Designing a nanobody against UPF0235 protein JO225_15270

How does a binder hold a surface where oily and charged side chains lie close together? This site on UPF0235 protein JO225_15270 mixes tryptophan, isoleucine and leucine with aspartate, glutamate and arginine. Covering the nonpolar groups is generally favorable, but taking water away from a charge is costly unless a polar partner replaces it.

The target sequence is: MTSRLEVLAKPGARAPGIIRRGDAVVVAVRERAVEGRANDALVRAVADWLGLAPSRVTLIRGESARRKLLMVDGIDEAELRARVAALREG

The starting nanobody is: DVQLVESGGGVVQPGGSLRLSCVASGYSFSDLLFGWYRQAPGKEREKVAHIFSTGSANYADSAKGRFTISRDESKNTVYLQMNSLRPEDTAAYYCRAFNYTRLKVYWGQGTLVTVSS

Predicted structure:
Amino acid sequence: MTSRLEVLAKPGARAPGIIRRGDAVVVAVRERAVEGRANDALVRAVADWLGLAPSRVTLIRGESARRKLLMVDGIDEAELRARVAALREG
Amino acid sequence: DVQLVESGGGVVQPGGSLRLSCVASGYSFSDLLFGWYRQAPGKEREKVAHIFSTGSANYADSAKGRFTISRDESKNTVYLQMNSLRPEDTAAYYCRAFNYTRLKVYWGQGTLVTVSS
């Protein structure tokens, strides 16, 4: 079972974390957007949040963009929506 | 500081059961996501189970149908119920907490489980 998750990336952040803003998931990482480092950190953070191996979270769109689309293998759509709703509002 | 204290390990016969506990302190329990990992001698640490604040859980294939992870907010405790234990389940078991609002990982000291005749 695979689901899609759109996130807003914040590379180079002083205060890393995952928060919710309305329906949006914001992923802030300390890594700068250089040579895929921020993207790798973002994928790892999402995998940790969802309790999945990193290989189950794939960046499928937005490699060079703030708005990124991820494929998540191992969680259905309804469960993913519930986990987004449980994030702290920022 | 987040502290995780595991207990409940021991020596059991094949087919036996054990219940592991992990008491968390030093941070809001609801902001932490928990998992159980294990490491057998000479092996890499591997995930066994993960649980969310919603109560939903994910399991490694080796644990499915035999192990159950759960949480009790009132006691700041996460459990791993292990049934139908096999010799290959012998390992040190570690509680892991992830603080998603700070992207920080915390580990307990581990509790040893030995399954042998």

All structures and binding effects described here are computed, not measured. Residues are numbered sequentially along each chain, without an antibody numbering scheme. Each variant is made from the current lead, the best design so far, and compared with it.

Would Leu33Val with Arg102Glu tighten or loosen the grip? The binder's Leu33, in the CDR1 loop, rests on target Trp49, while Arg102 in CDR3 grazes target Pro16 and Gly17. The prediction is a looser grip. No reliable pose emerges, so explanations are tentative: the shorter valine may not reach the tryptophan, though the charge reversal could also be responsible.

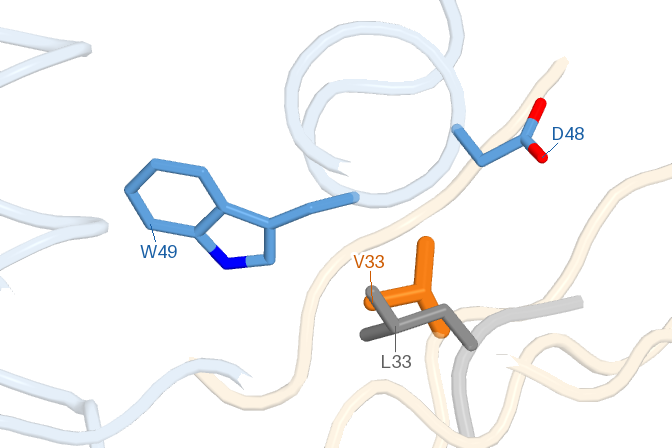
Leu33Val near target Asp48 and Trp49, with the old side chain in gray, the new one in orange and target residues in blue. Throughout, dashed lines are the polar contacts of just the one model drawn; only those that persist from model to model count as bonds in the text.

Consider Leu33Phe with Arg96Gly, which alter the contact with target Trp49 and a CDR3 salt bridge to target Asp48. Do they raise, lower or preserve binding? They are predicted to lower it, and the new contacts are uncertain. Glycine cannot form the bridge and may slacken the loop, while phenylalanine may crowd the tryptophan.

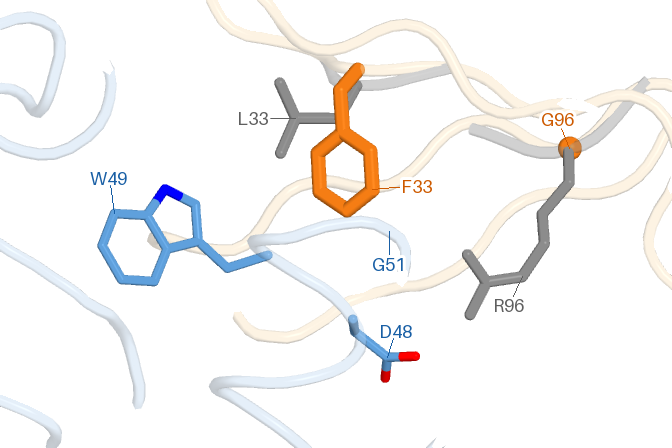
Leu33Phe and Arg96Gly laid onto the earlier pose, with target Asp48, Trp49 and Gly51.

If we introduce Tyr100Phe, should we expect improvement? This CDR3 tyrosine lies against target Ile18 and Leu87, pairs backbone to backbone with that isoleucine, and hydrogen bonds to the backbone of target Arg88. No, expect a decline. The variant cannot be placed with confidence, but only a hydroxyl is removed, which suggests that its hydrogen bonding helps seat this design.

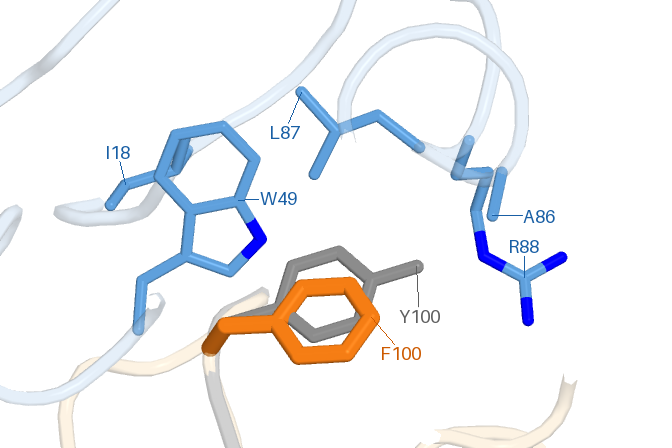
Tyr100Phe among target Ile18, Trp49, Leu87 and Arg88.

True or false: a variant with Phe52Tyr, Arg102Leu and Leu103Tyr binds about as well as the current lead? Phe52 in CDR2 meets target Leu50 and Arg83. Leu103 in CDR3 nestles among target Pro16, Gly17, Ile18 and Ala45, the first two of which binder Arg102 brushes. False; predicted binding is worse. Tyrosine may be too bulky at position 103, but with three substitutions and no dependable pose, the blame cannot be assigned.

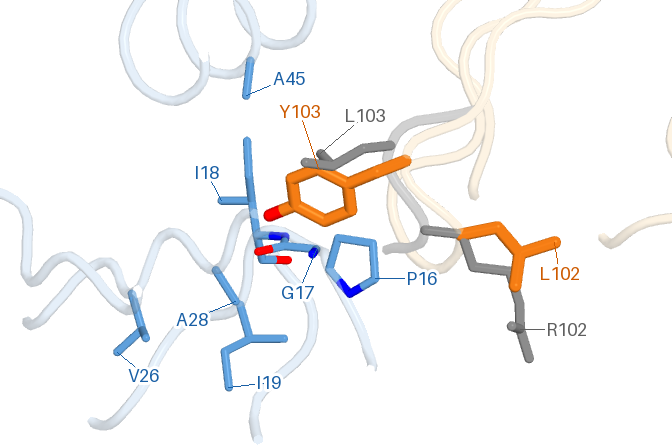
Leu103Tyr and Arg102Leu laid onto the earlier pose, near target Pro16, Gly17, Ile18 and Ala45.

Is binding increased, decreased or unchanged by Thr101Ser? This CDR3 threonine only skims target Pro16, Gly17, Ile18 and Arg88. Computed binding is decreased, and the pose is unresolved. Such faint contacts do not explain the loss, although threonine's branched side chain might help shape the loop.

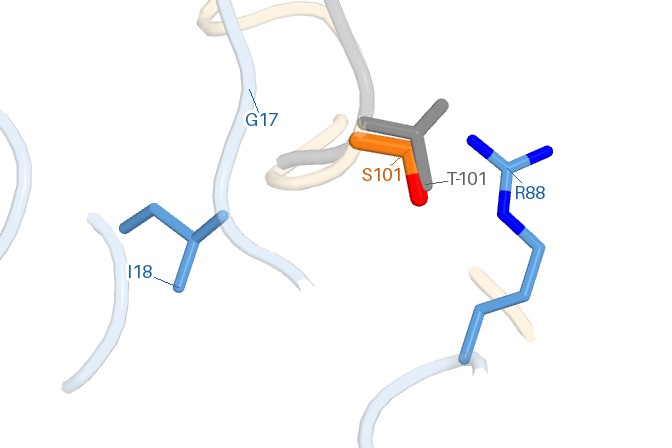
Thr101Ser beside target Gly17, Ile18 and Arg88.

Are Arg96His, Phe98Ile and Tyr100Ile together bad news for binding? In CDR3, Arg96 pairs with target Asp48, Phe98 covers target Asp48 and Trp49, and Tyr100 engages target Ile18, Leu87 and Arg88. No, the predicted news is neutral, and the current lead stays. The binder, however, sits differently: Ile98 meets target Thr58, Ile60 and Met71, Ile100 also leans on target Ile60, and His96 just reaches target Thr58. The tie therefore does not show that the original site tolerates these substitutions.

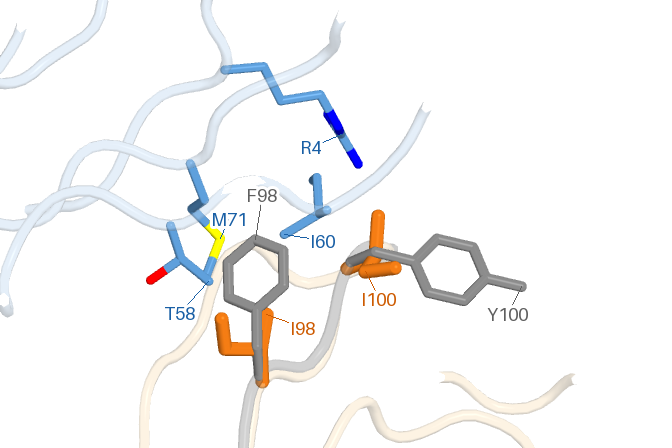
Tyr100Ile and Phe98Ile with target Arg4, Thr58, Ile60 and Met71, the old binder laid onto the new pose.

Would Phe98Met alone, replacing the ring over target Asp48 and Trp49, tighten or loosen the grip? It is predicted to loosen it greatly. No trustworthy pose is found. Methionine is also nonpolar, so the loss suggests that a flat, rigid ring suits this surface better than a flexible chain.

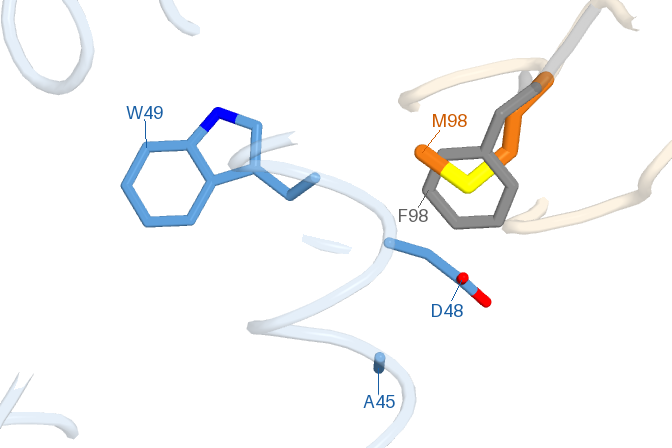
Phe98Met laid onto the earlier pose, with target Ala45, Asp48 and Trp49.

Consider Asp31Ser, Phe52Leu and Leu103Phe. Asp31 in CDR1 forms a salt bridge with target Arg88, Phe52 touches target Leu50 and Arg83, and Leu103 sits by target Ile18 and Ala45. Is binding raised, lowered or preserved? Modelled binding is lowered sharply, leaving no clear pose. The missing charge or crowding at position 103 could account for it, but none of the three substitutions can be judged separately here.

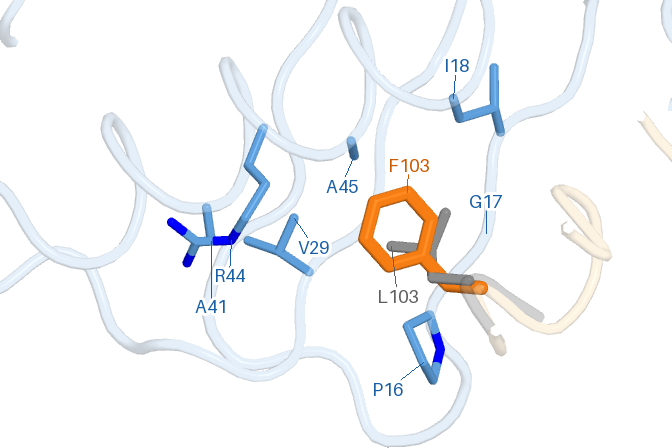
Leu103Phe laid onto the earlier pose, near target Pro16, Gly17, Ile18 and Ala45.

If we introduce Leu103Glu, where leucine contacts target Pro16, Gly17, Ile18 and Ala45, should the binder improve? No, expect a steep decline. The new contacts are unknown, but a carboxylate in this largely nonpolar patch would probably shed water without gaining an opposite charge as a partner.

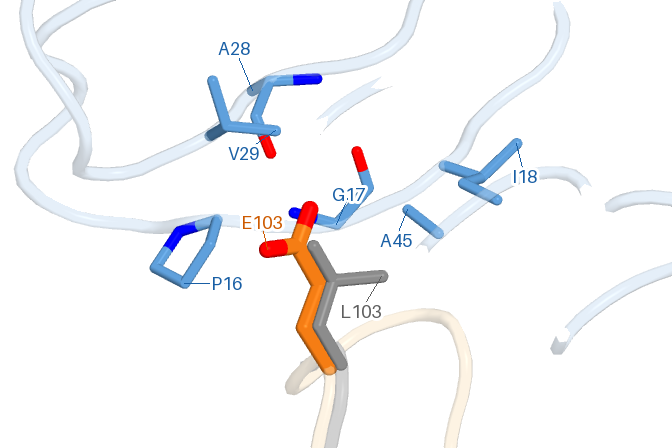
Leu103Glu laid onto the earlier pose, near target Pro16, Gly17, Ile18 and Ala45.

True or false: His50Gln with Phe98Leu leaves binding about equal? His50 in CDR2 lies against target Gly51, and Phe98 against target Asp48 and Trp49. False; the variant is predicted to bind worse, and its placement is uncertain. Two flat rings disappear at once, and either loss could weaken the packing.

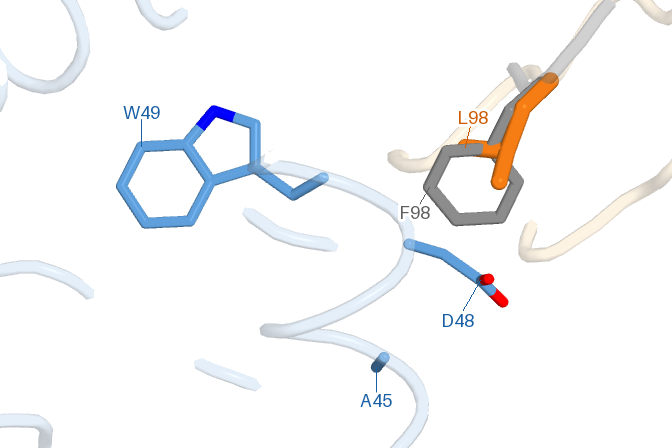
Phe98Leu laid onto the earlier pose, with target Ala45, Asp48 and Trp49.

How should we classify binding after His50Ser, Thr54Phe and Phe98Arg: increased, decreased or unchanged? His50 meets target Gly51, Thr54 in CDR2 lightly touches target Glu79 and Ala86, and Phe98 covers target Asp48 and Trp49. Predicted binding is decreased. With no credible pose, there is no sign that the arginine pairs with the target's aspartate. Lost ring packing or added bulk at position 54 may be at fault.

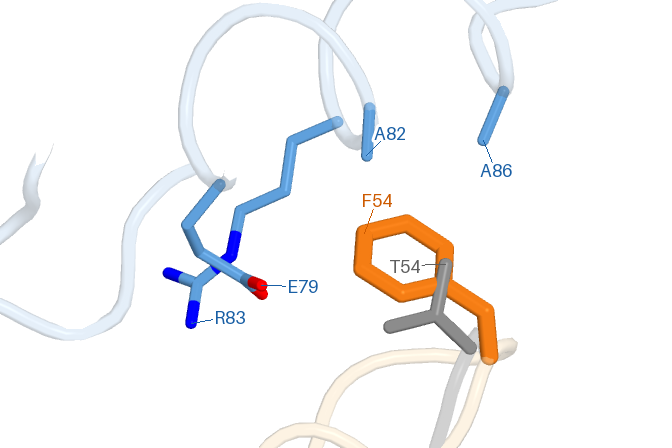
Thr54Phe laid onto the earlier pose, with target Glu79, Ala82, Arg83 and Ala86.

Is Phe98Lys on its own bad news, given that the ring touches both the acidic Asp48 and the aromatic Trp49 of the target? Yes, computed binding suffers badly, and no convincing pose remains. Any attraction to the aspartate apparently fails to repay the loss of the ring.

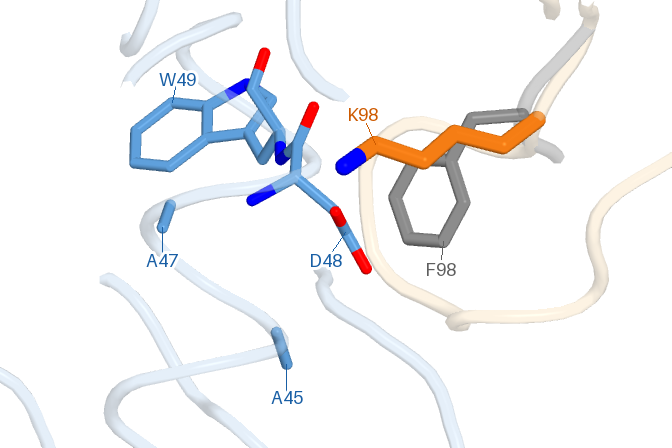
Phe98Lys laid onto the earlier pose, near target Ala45, Asp48 and Trp49.

Would Asn58Glu with Thr101His tighten or loosen the grip? Asn58 in CDR2 makes only glancing contact with target Leu50, Gly51 and Arg83, as Thr101 does with target Pro16 to Ile18 and Arg88. The prediction is a tighter grip, and this variant becomes the current lead. Glu58 forms a salt bridge with target Arg83, while His101 lies against target Arg88 and hydrogen bonds to it. Binder His50 and Thr54 gain hydrogen bonds to the target's Gly51 backbone and Glu79 respectively, though binder Tyr100 loses its bond to target Arg88. Engaging the arginines plausibly helps, but the credit cannot be divided.

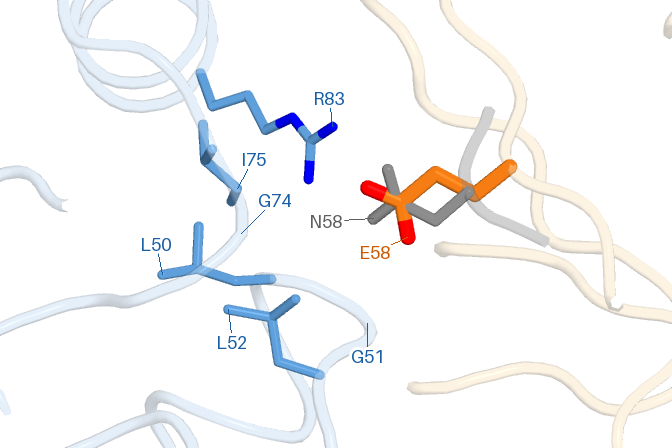
Asn58Glu near target Leu50, Gly51 and Arg83.

Consider Phe52Leu by itself, replacing a ring that now rests on target Leu50, Gly51 and Arg83. Does it raise, lower or preserve binding? It raises predicted binding greatly and is carried forward. The pose shifts, and Leu52 settles against Ala82, Arg83 and Ala86 on a target helix. Binder His50 leaves target Gly51 to hydrogen bond with target Arg83, and binder Thr54 loses its bond to target Glu79. Like charges also draw close: binder Lys47 to target Arg83, and binder Glu58 to target Glu79. The smaller leucine seems to fit the helix well enough to outweigh these costs. Its earlier poor showing came with two other substitutions and on a different lead.

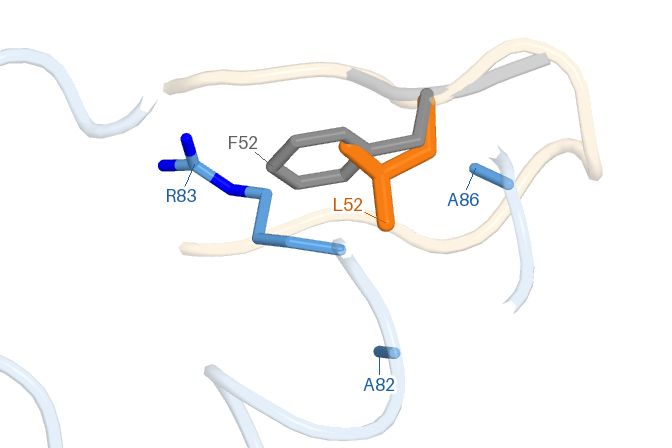
Phe52Leu with target Ala82, Arg83 and Ala86, the old binder laid onto the new pose.

If we introduce Ser30Trp and Asp31Glu in CDR1, should we expect improvement? Ser30 brushes target Arg88, and Asp31 forms a salt bridge with it. No, expect a large decline. Glu31 keeps the bridge, Trp30 still only grazes the arginine, and binder Glu58 loses its packing against target Glu79. These small changes do not explain so large a drop.

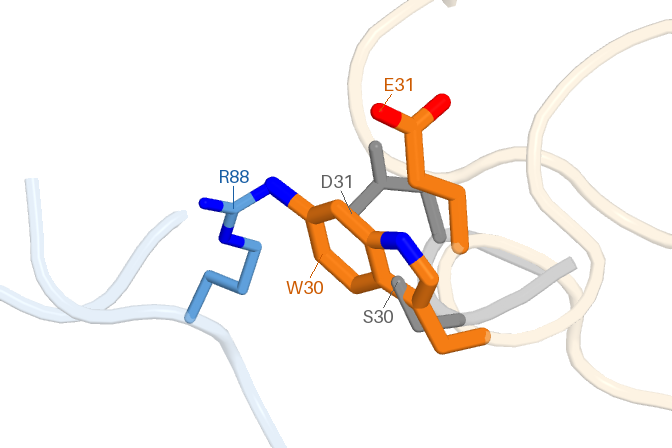
Asp31Glu and Ser30Trp beside target Arg88.

True or false: a variant with Glu58Asn, His101Thr and Lys104Arg binds about as well as the current lead? Glu58 bridges to target Arg83 but lies near the like-charged target Glu79. His101 now only skims target Pro16, Gly17 and Ile19, and Lys104 in CDR3 has no lasting contact. False; the variant is predicted to bind better and becomes the current lead. Asn58 and binder His50 each lie against target Glu79 and hydrogen bond to it, while Thr101 grazes target Pro16 and Gly17 and Arg104 finds no steady partner. Trading repulsion for hydrogen bonds is a likely reason, though no substitution is isolated.

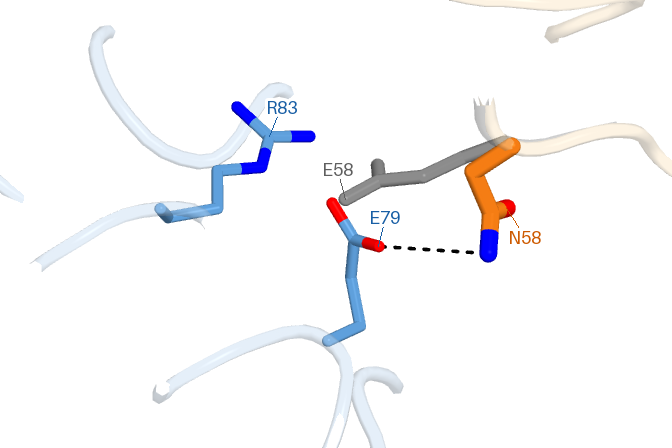
Glu58Asn with target Glu79 and Arg83.

Which design comes out best overall? This last variant does, with a confidently modelled interface and far better predicted binding than the start. Because positions 58 and 101 have reverted, it differs from the start only by Phe52Leu and Lys104Arg.

Its sequence is: DVQLVESGGGVVQPGGSLRLSCVASGYSFSDLLFGWYRQAPGKEREKVAHILSTGSANYADSAKGRFTISRDESKNTVYLQMNSLRPEDTAAYYCRAFNYTRLRVYWGQGTLVTVSS

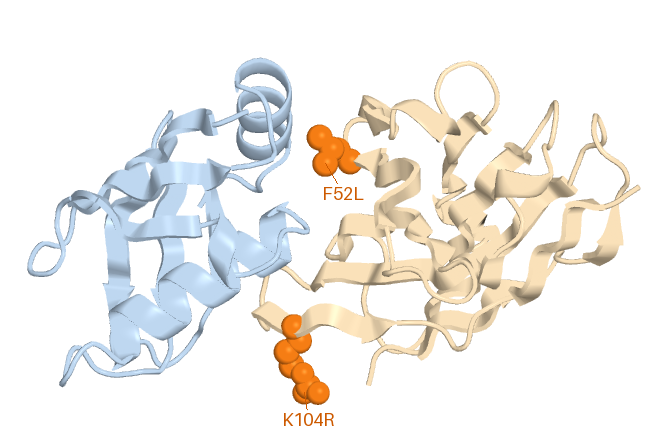
The whole final complex, with the target in pale blue, the binder in pale orange and the side chains that differ from the start as orange spheres.

So what does this target want from a binder? The predictions favor a nonpolar center of well-fitted shapes. That means a phenylalanine ring at binder position 98 against target Ile18, Asp48 and Trp49, leucine at 33 on that tryptophan, and leucine at 103 among target Pro16, Gly17, Ile18 and Ala45. Tyrosine at 100 adds a backbone hydrogen bond with target Ile18 and packing on target Trp49 and Leu87.

Along the target helix bearing Glu79 and Arg83, the predictions favor leucine at binder position 52, the one gain traced to a single substitution. Once it is in place, they prefer the hydrogen bonding of binder His50 and Asn58, probably because an acid that attracts the arginine also repels the glutamate. Elsewhere, binder Asp31 pairs with target Arg88, and binder Arg96 bonds to the backbone of target Asp48.

The predictions argue against flexible or charged replacements at binder position 98, an acid at 103, and trimming Tyr100 or Thr101. Aromatic rings at 103, resizing Leu33, and Ser30Trp with Asp31Glu also look unfavorable, though that evidence comes only from combined substitutions.